Student: How can a nanobody grip a surface where greasy side chains on strands lie beside charged and polar loops? The target is a C2 domain-containing protein from Mucorales.

Target sequence: MFSSHNNPEGILHVTIVEARKLKGEDLIGKNDPYVEFWIDSKYKQRTKELSNTNNPVFNQTFTFPLSQGSSDHKIHFTVLDKDLVGSDKIGEVTVDFADIIQQNRPVDEWYKITGKTGLRSHGELRLAISFVHQQPY

Starting nanobody: DVQLVESGGGLVQPGGSLRLSCAASESIAKMGFMAWYRQGPGEQRELVAVIWRSGRTFYADSVKGRFTISRDNAKNMVYLLMSNLRPEDTAVYYCNRVQAEPWGQGTQVTVSS

A model of the two together, with the target as the first chain:
Amino acid sequence: MFSSHNNPEGILHVTIVEARKLKGEDLIGKNDPYVEFWIDSKYKQRTKELSNTNNPVFNQTFTFPLSQGSSDHKIHFTVLDKDLVGSDKIGEVTVDFADIIQQNRPVDEWYKITGKTGLRSHGELRLAISFVHQQPY
Amino acid sequence: DVQLVESGGGLVQPGGSLRLSCAASESIAKMGFMAWYRQGPGEQRELVAVIWRSGRTFYADSVKGRFTISRDNAKNMVYLLMSNLRPEDTAVYYCNRVQAEPWGQGTQVTVSS
Repeated sequence: MFSSHNNPEGILHVTIVEARKLKGEDLIGKNDPYVEFWIDSKYKQRTKELSNTNNPVFNQTFTFPLSQGSSDHKIHFTVLDKDLVGSDKIGEVTVDFADIIQQNRPVDEWYKITGKTGLRSHGELRLAISFVHQQPY
Repeated sequence: DVQLVESGGGLVQPGGSLRLSCAASESIAKMGFMAWYRQGPGEQRELVAVIWRSGRTFYADSVKGRFTISRDNAKNMVYLLMSNLRPEDTAVYYCNRVQAEPWGQGTQVTVSS
């Protein structure tokens, strides 16, 4: 029986391209959005925040080295609105990258940003994700 | 919990060279990878180079051909040999065995005329 979660050595490339139609809980005004993301929640990274927009363009690329035999296959994104006293969560996206690795198939897709209940649209996040294997000949 | 201490940074002219060192408090031989990251002024930390347990390496496009990562398992050391340095290479450089906390204090590299 083959394991579906044993990663090869390589680099996961994640570009947080843009978001659109962002809607926080109060629905009023424009957000100061940024994206926090992680494979392991102890080790979060984030984009720069952009000011006064519900359609931010981030175009930031991040990299995650993977060890041979790693079972990691999900990357989590939280879209937040920065304000004067902290940040409010707009919503989340989770992407399973196992097939990107196994089939060597990059993606560039819009993902629905969901809240806790999943009942209301909070906008969409465009992510480009690819994997570079480190088992070349 | 592994302690990692970066050293070897400094002020260097464009075109110059430096070798950074990363001393580990425990054996690095079994770690899946060791990597160098850097953070420039006002920027997020970015991956620069990786060396896997297998010995394979990876370099960011911005440093490929100019930087060489290596390790000495017997001394528990990881190195970054930087050559043909450019002002854009100015950053605090960090080594790590994971993509995460804890980060060391790093070592400052400044490339300036």

Tutor: It has to cover the nonpolar patches without stranding polar groups. The structures and binding effects we discuss all come from prediction rather than measurement. Numbering runs sequentially along each chain, not by an antibody scheme, and mutations always refer to the binder.

Student: F58 in CDR2 rests on target I11, and E101 in CDR3 grazes target Y43. Should F58L with E101Y improve the binder?

Tutor: No, expect a steep decline. The candidate has no reliable predicted placement, so contacts cannot explain it. The starting design remains the parent sequence.

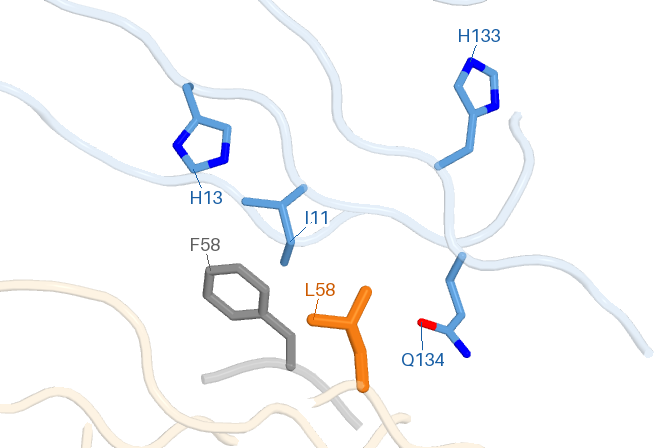
F58L near target I11, H13 and Q134, with the old side chain gray, the new one orange and target residues blue. These views use one predicted model apiece and draw its polar contacts as dashes; the description keeps to bonds found in a majority of the models.

Student: Q99 in CDR3 has no stable target partner. What happens with Q99W plus E101G?

Tutor: Binding probably improves greatly, and this becomes the parent sequence. W99 lies against target I39, F64 and L66 and hydrogen-bonds to the P65 backbone, while G101 still just brushes Y43. Burying the indole plausibly helps, though removing the glutamate could also matter.

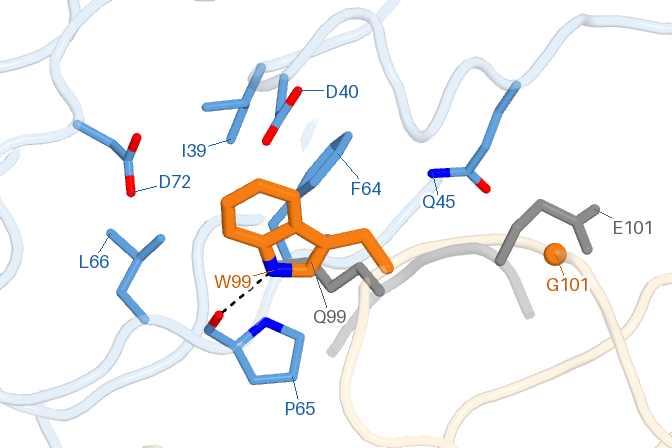
Q99W and E101G with target I39, F64, P65 and L66.

Student: W52 in CDR2 covers target E9, G10, I11 and Q134 and hydrogen-bonds to the L66 backbone. V98 in CDR3 now touches target Y43. How should W52F with V98D compare?

Tutor: Likely improved, so both are kept. The pose shifts: F52 covers the same residues without the hydrogen bond, and D98 meets target S67. Binder F33 gains target L66 and S67, and framework Y37 gains Y43. The new seating may outweigh losses that include binder R56's salt bridge to target E9.

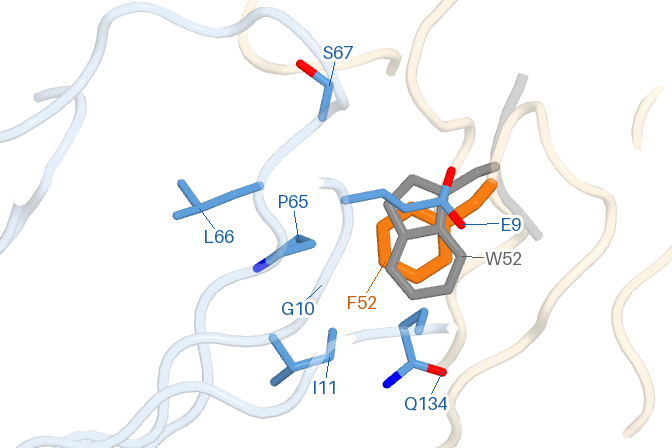
W52F with target E9, G10, I11, L66 and Q134.

Student: F33 in CDR1 covers target P65, L66 and S67, while W99 now contacts target D40, K42, Y43, F64 and P65. Would F33L with W99A help?

Tutor: No, expect a decline. L33 loses target L66 but reaches E9, and A99 retains only Y43. Shrinking both side chains may leave too little surface covered.

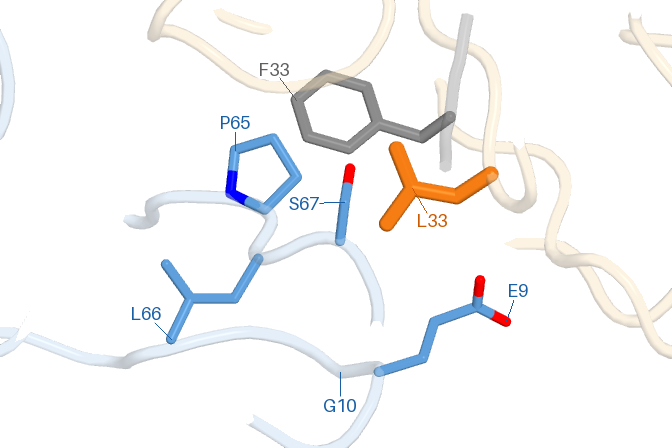
F33L with target E9, P65, L66 and S67.

Student: F52 lies across target E9, G10, I11 and Q134, and G101 skims target K42. What do F52N and G101P do?

Tutor: Binding probably deteriorates sharply, and no dependable complex emerges. Asparagine gives up a flat nonpolar face and proline restricts the loop, so either could be responsible.

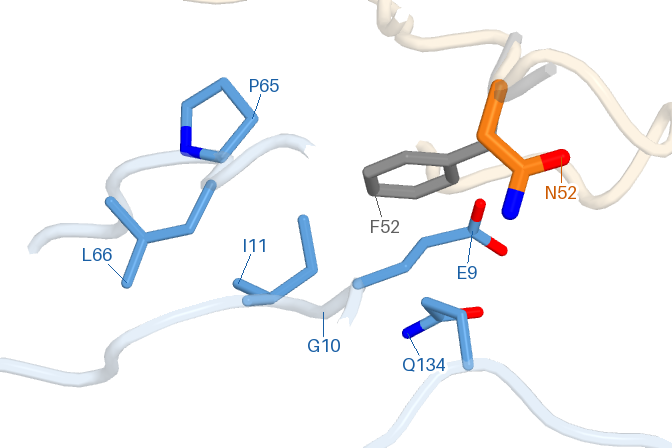
F52N laid onto the parent sequence's pose, near target E9, G10, I11 and Q134.

Student: S54 in CDR2 hydrogen-bonds to target E9, and F58 touches target I11 and T63. What is the outlook for S54R with F58Y?

Tutor: Likely comparable, so the parent sequence stays. R54 hydrogen-bonds to target Q68 instead, and Y58 keeps I11 but not T63. Gains and losses may roughly cancel.

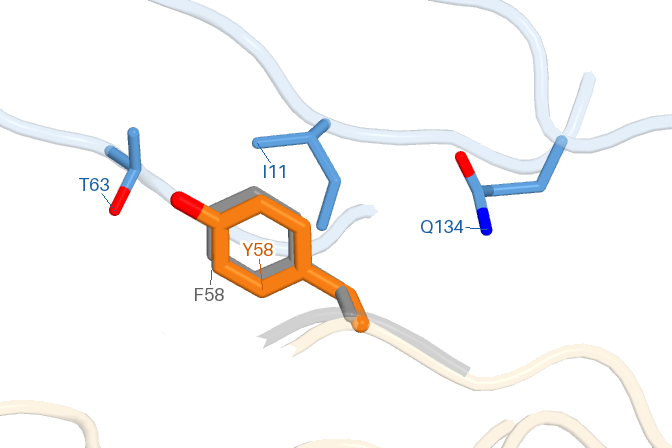
F58Y with target I11, T63 and Q134.

Student: R56 in CDR2 lies along target Q134 and Q135, hydrogen-bonding to the latter's backbone. A100 in CDR3 hardly reaches target K42, and F33 covers target P65 through S67. Should F33L, R56S and A100L improve things?

Tutor: No, expect weaker binding. L33 keeps those neighbors and adds target E9, and L100 meets D40. But S56 only grazes Q134, and binder S54 loses its bond to E9. A looser CDR2 grip is a plausible cause.

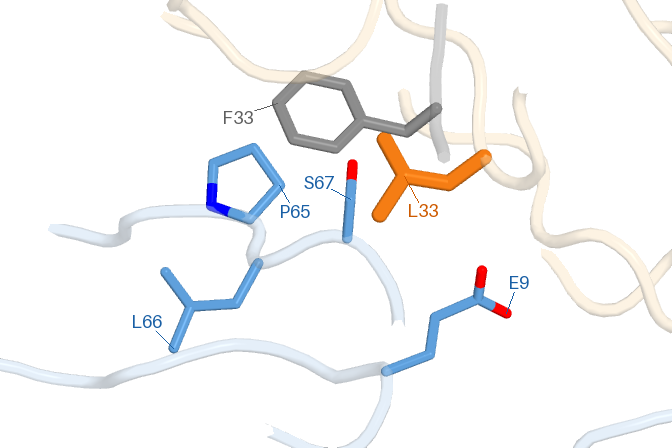
F33L beside target E9, P65, L66 and S67.

Student: Return to S54, bonded to target E9, and F58, over target I11 and T63. What happens with S54R and F58S?

Tutor: Binding probably falls a long way. R54 rests against target P136, and S58 still touches I11. This candidate differs from the S54R and F58Y one only at position 58, so the ring matters in that setting, presumably by covering I11 better than serine can.

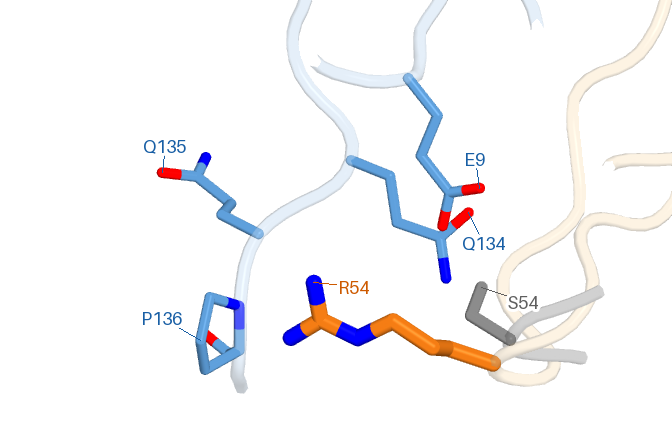
S54R with target E9, Q134, Q135 and P136.

Student: F33 still covers target P65 through S67, W99 spans target D40, K42, Y43, F64 and P65, and A100 skims K42. How should F33L, W99L and A100L fare?

Tutor: Likely improved, and all three enter the parent sequence. L33 keeps phenylalanine's partners. L99 has no lasting target contact, but L100 settles against target D40, K42 and Y43, apparently taking over part of tryptophan's role. F33L and A100L also appeared in a weaker candidate, so their value seems to depend on what occupies positions 56 and 99.

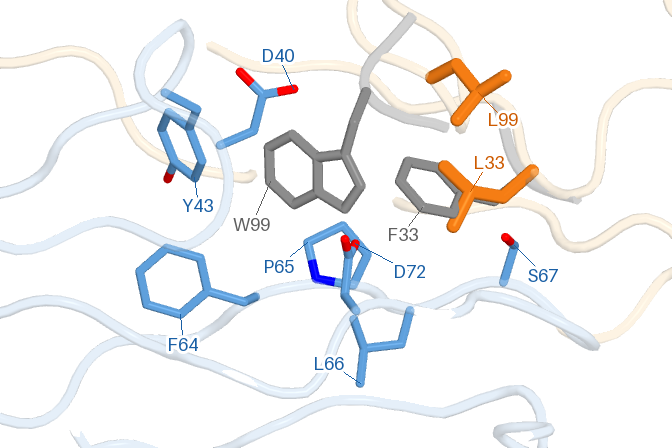
F33L and W99L with target D40, Y43, F64, P65, L66 and S67.

Student: G32 in CDR1 brushes target S67, and L33 sits on target P65 through S67. Would G32T with L33V be an improvement?

Tutor: No, expect a large decline, with no trustworthy docking. Both new residues branch close to the backbone, which might distort CDR1.

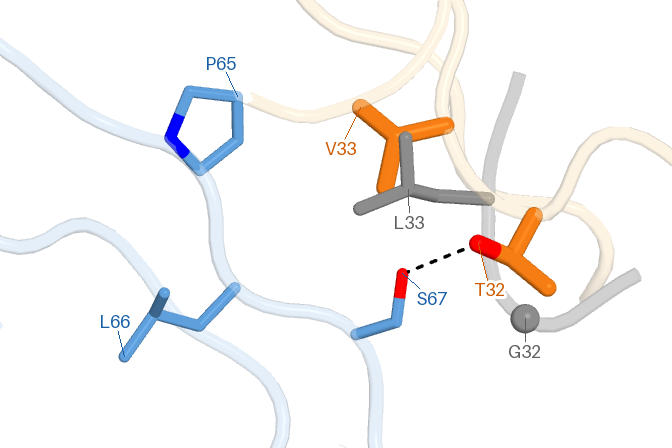
L33V and G32T near target P65, L66 and S67.

Student: R53 in CDR2 makes only glancing contact with target E9, as G101 does with target K42. What follows from R53F and G101R?

Tutor: Binding probably deteriorates severely, and the binder's placement becomes uncertain. Such faint original contacts don't explain that. Arginine near target K42 could be repelled, but that is conjecture.

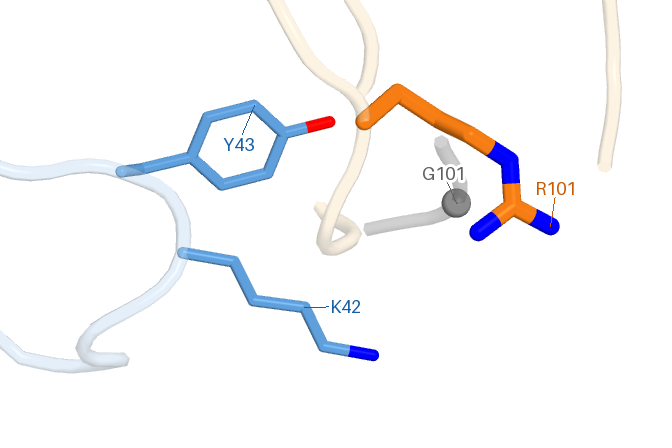
G101R near target K42 and Y43.

Student: R56 now runs along target Q134, Q135 and P136, still bonded to the Q135 backbone, and G32 borders target S67. What is expected of G32T with R56Y?

Tutor: Likely much impaired, without a credible pose. Tyrosine may not reproduce arginine's flexible reach, though G32T is shared with another poor candidate and could be enough alone.

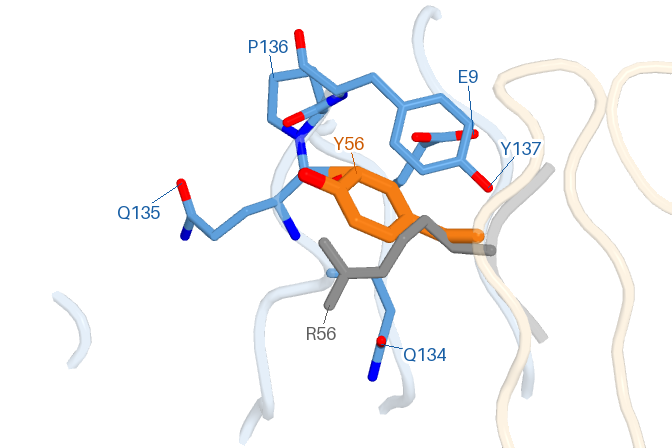
R56Y near target Q134, Q135, P136 and Y137.

Student: L33 contacts target P65 through S67, and L100 contacts target D40, K42 and Y43. Should L33V with L100P bind better?

Tutor: No, expect it to be far weaker, with no settled arrangement. Both mutations shorten side chains that touch the target, and proline may also bend CDR3.

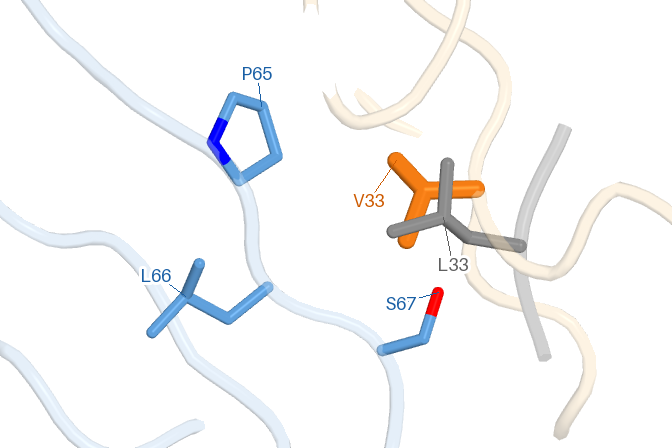
L33V beside target P65, L66 and S67.

Student: R56 follows target Q134 through P136, and F58 leans on target I11. What happens with R56N and F58L?

Tutor: Binding probably drops steeply, and the complex cannot be placed with confidence. Asparagine may fall short of the Q135 backbone, and leucine again removes the ring over I11.

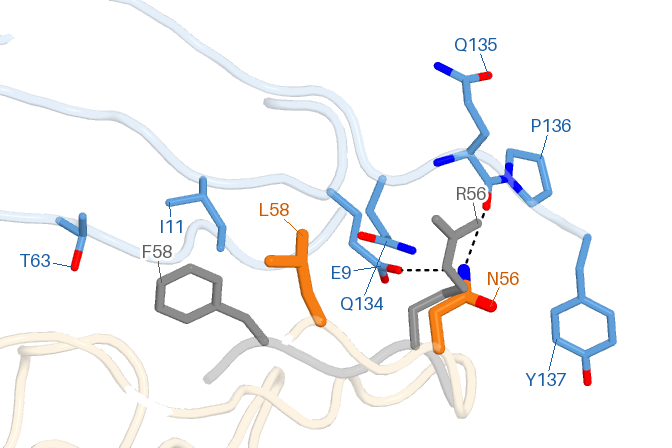
R56N and F58L near target I11, Q134, Q135 and P136.

Student: F52 now covers target E9, G10 and Q134, and S54 hydrogen-bonds to E9. How should F52L with S54H compare?

Tutor: Likely far below the parent sequence, with no convincing pose. Glycine exposes the target's backbone, which a flat ring may suit better than leucine. Histidine might also crowd E9.

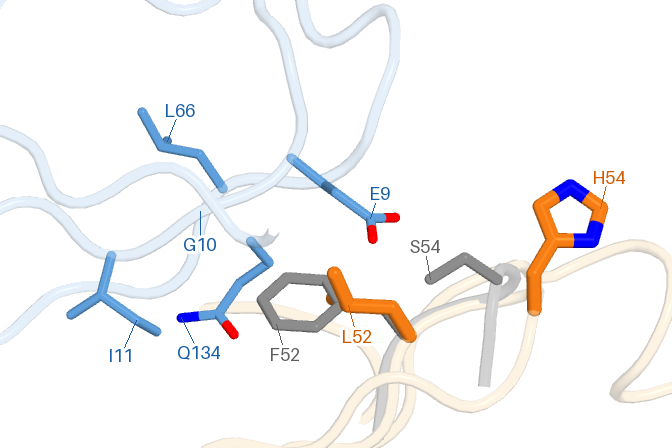
F52L and S54H laid onto the parent sequence's pose, near target E9, G10 and Q134.

Student: With F52 over target E9, G10 and Q134, and G101 skirting target K42, would F52E and G101I help?

Tutor: No, expect a major decline, again without a reliable structure. Glutamate would put like charges together at target E9, and isoleucine may hinder the CDR3 turn.

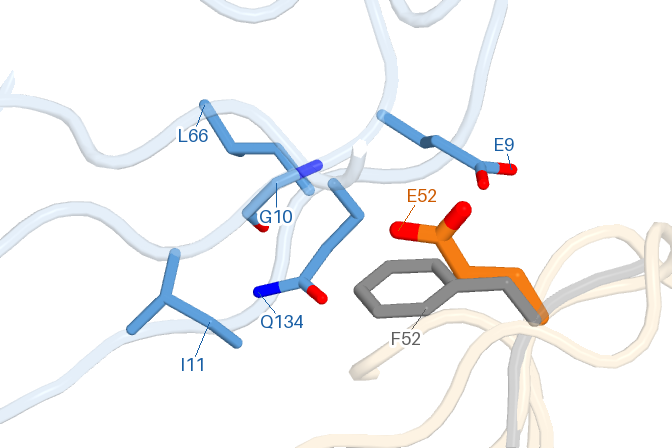
F52E laid onto the parent sequence's pose, near target E9, G10 and Q134.

Student: Which design comes out best overall?

Tutor: The one carrying F33L, W52F, V98D, Q99L, A100L and E101G. It is predicted to bind far better than the start, with a confidently modelled interface.

Final sequence: DVQLVESGGGLVQPGGSLRLSCAASESIAKMGLMAWYRQGPGEQRELVAVIFRSGRTFYADSVKGRFTISRDNAKNMVYLLMSNLRPEDTAVYYCNRDLLGPWGQGTQVTVSS

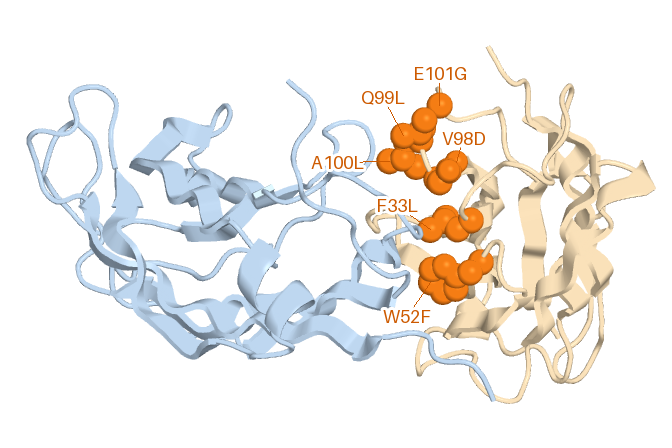
The whole final complex, with the target pale blue, the binder pale orange and side chains that differ from the start as orange spheres.

Student: So what does this target want from a binder?

Tutor: The predictions favor nonpolar cover for target P65, supplied by binder L33, L47 and V50. They favor aromatic rings at binder 52, over target E9 and G10, and at 58, over target I11. Binder S54 offers a small hydrogen-bond donor to E9, though a candidate without it can stay level, and R56 offers a long reach to target Q134 through P136.

Around target K42 and Y43, the predictions favor a bulky hydrophobic CDR3 residue, either W99 or, in the best design, L100. Framework Y37, R45 and W103 also surround target Y43, and binder Q44 hydrogen-bonds to the target's R46 backbone.

They disfavor candidates that lose the ring at 52 or 58, replace R56 or G101, put threonine at 32 or valine at 33, or add proline to CDR3. Because mutations always came in groups, most of these warnings apply to combinations rather than to any single residue.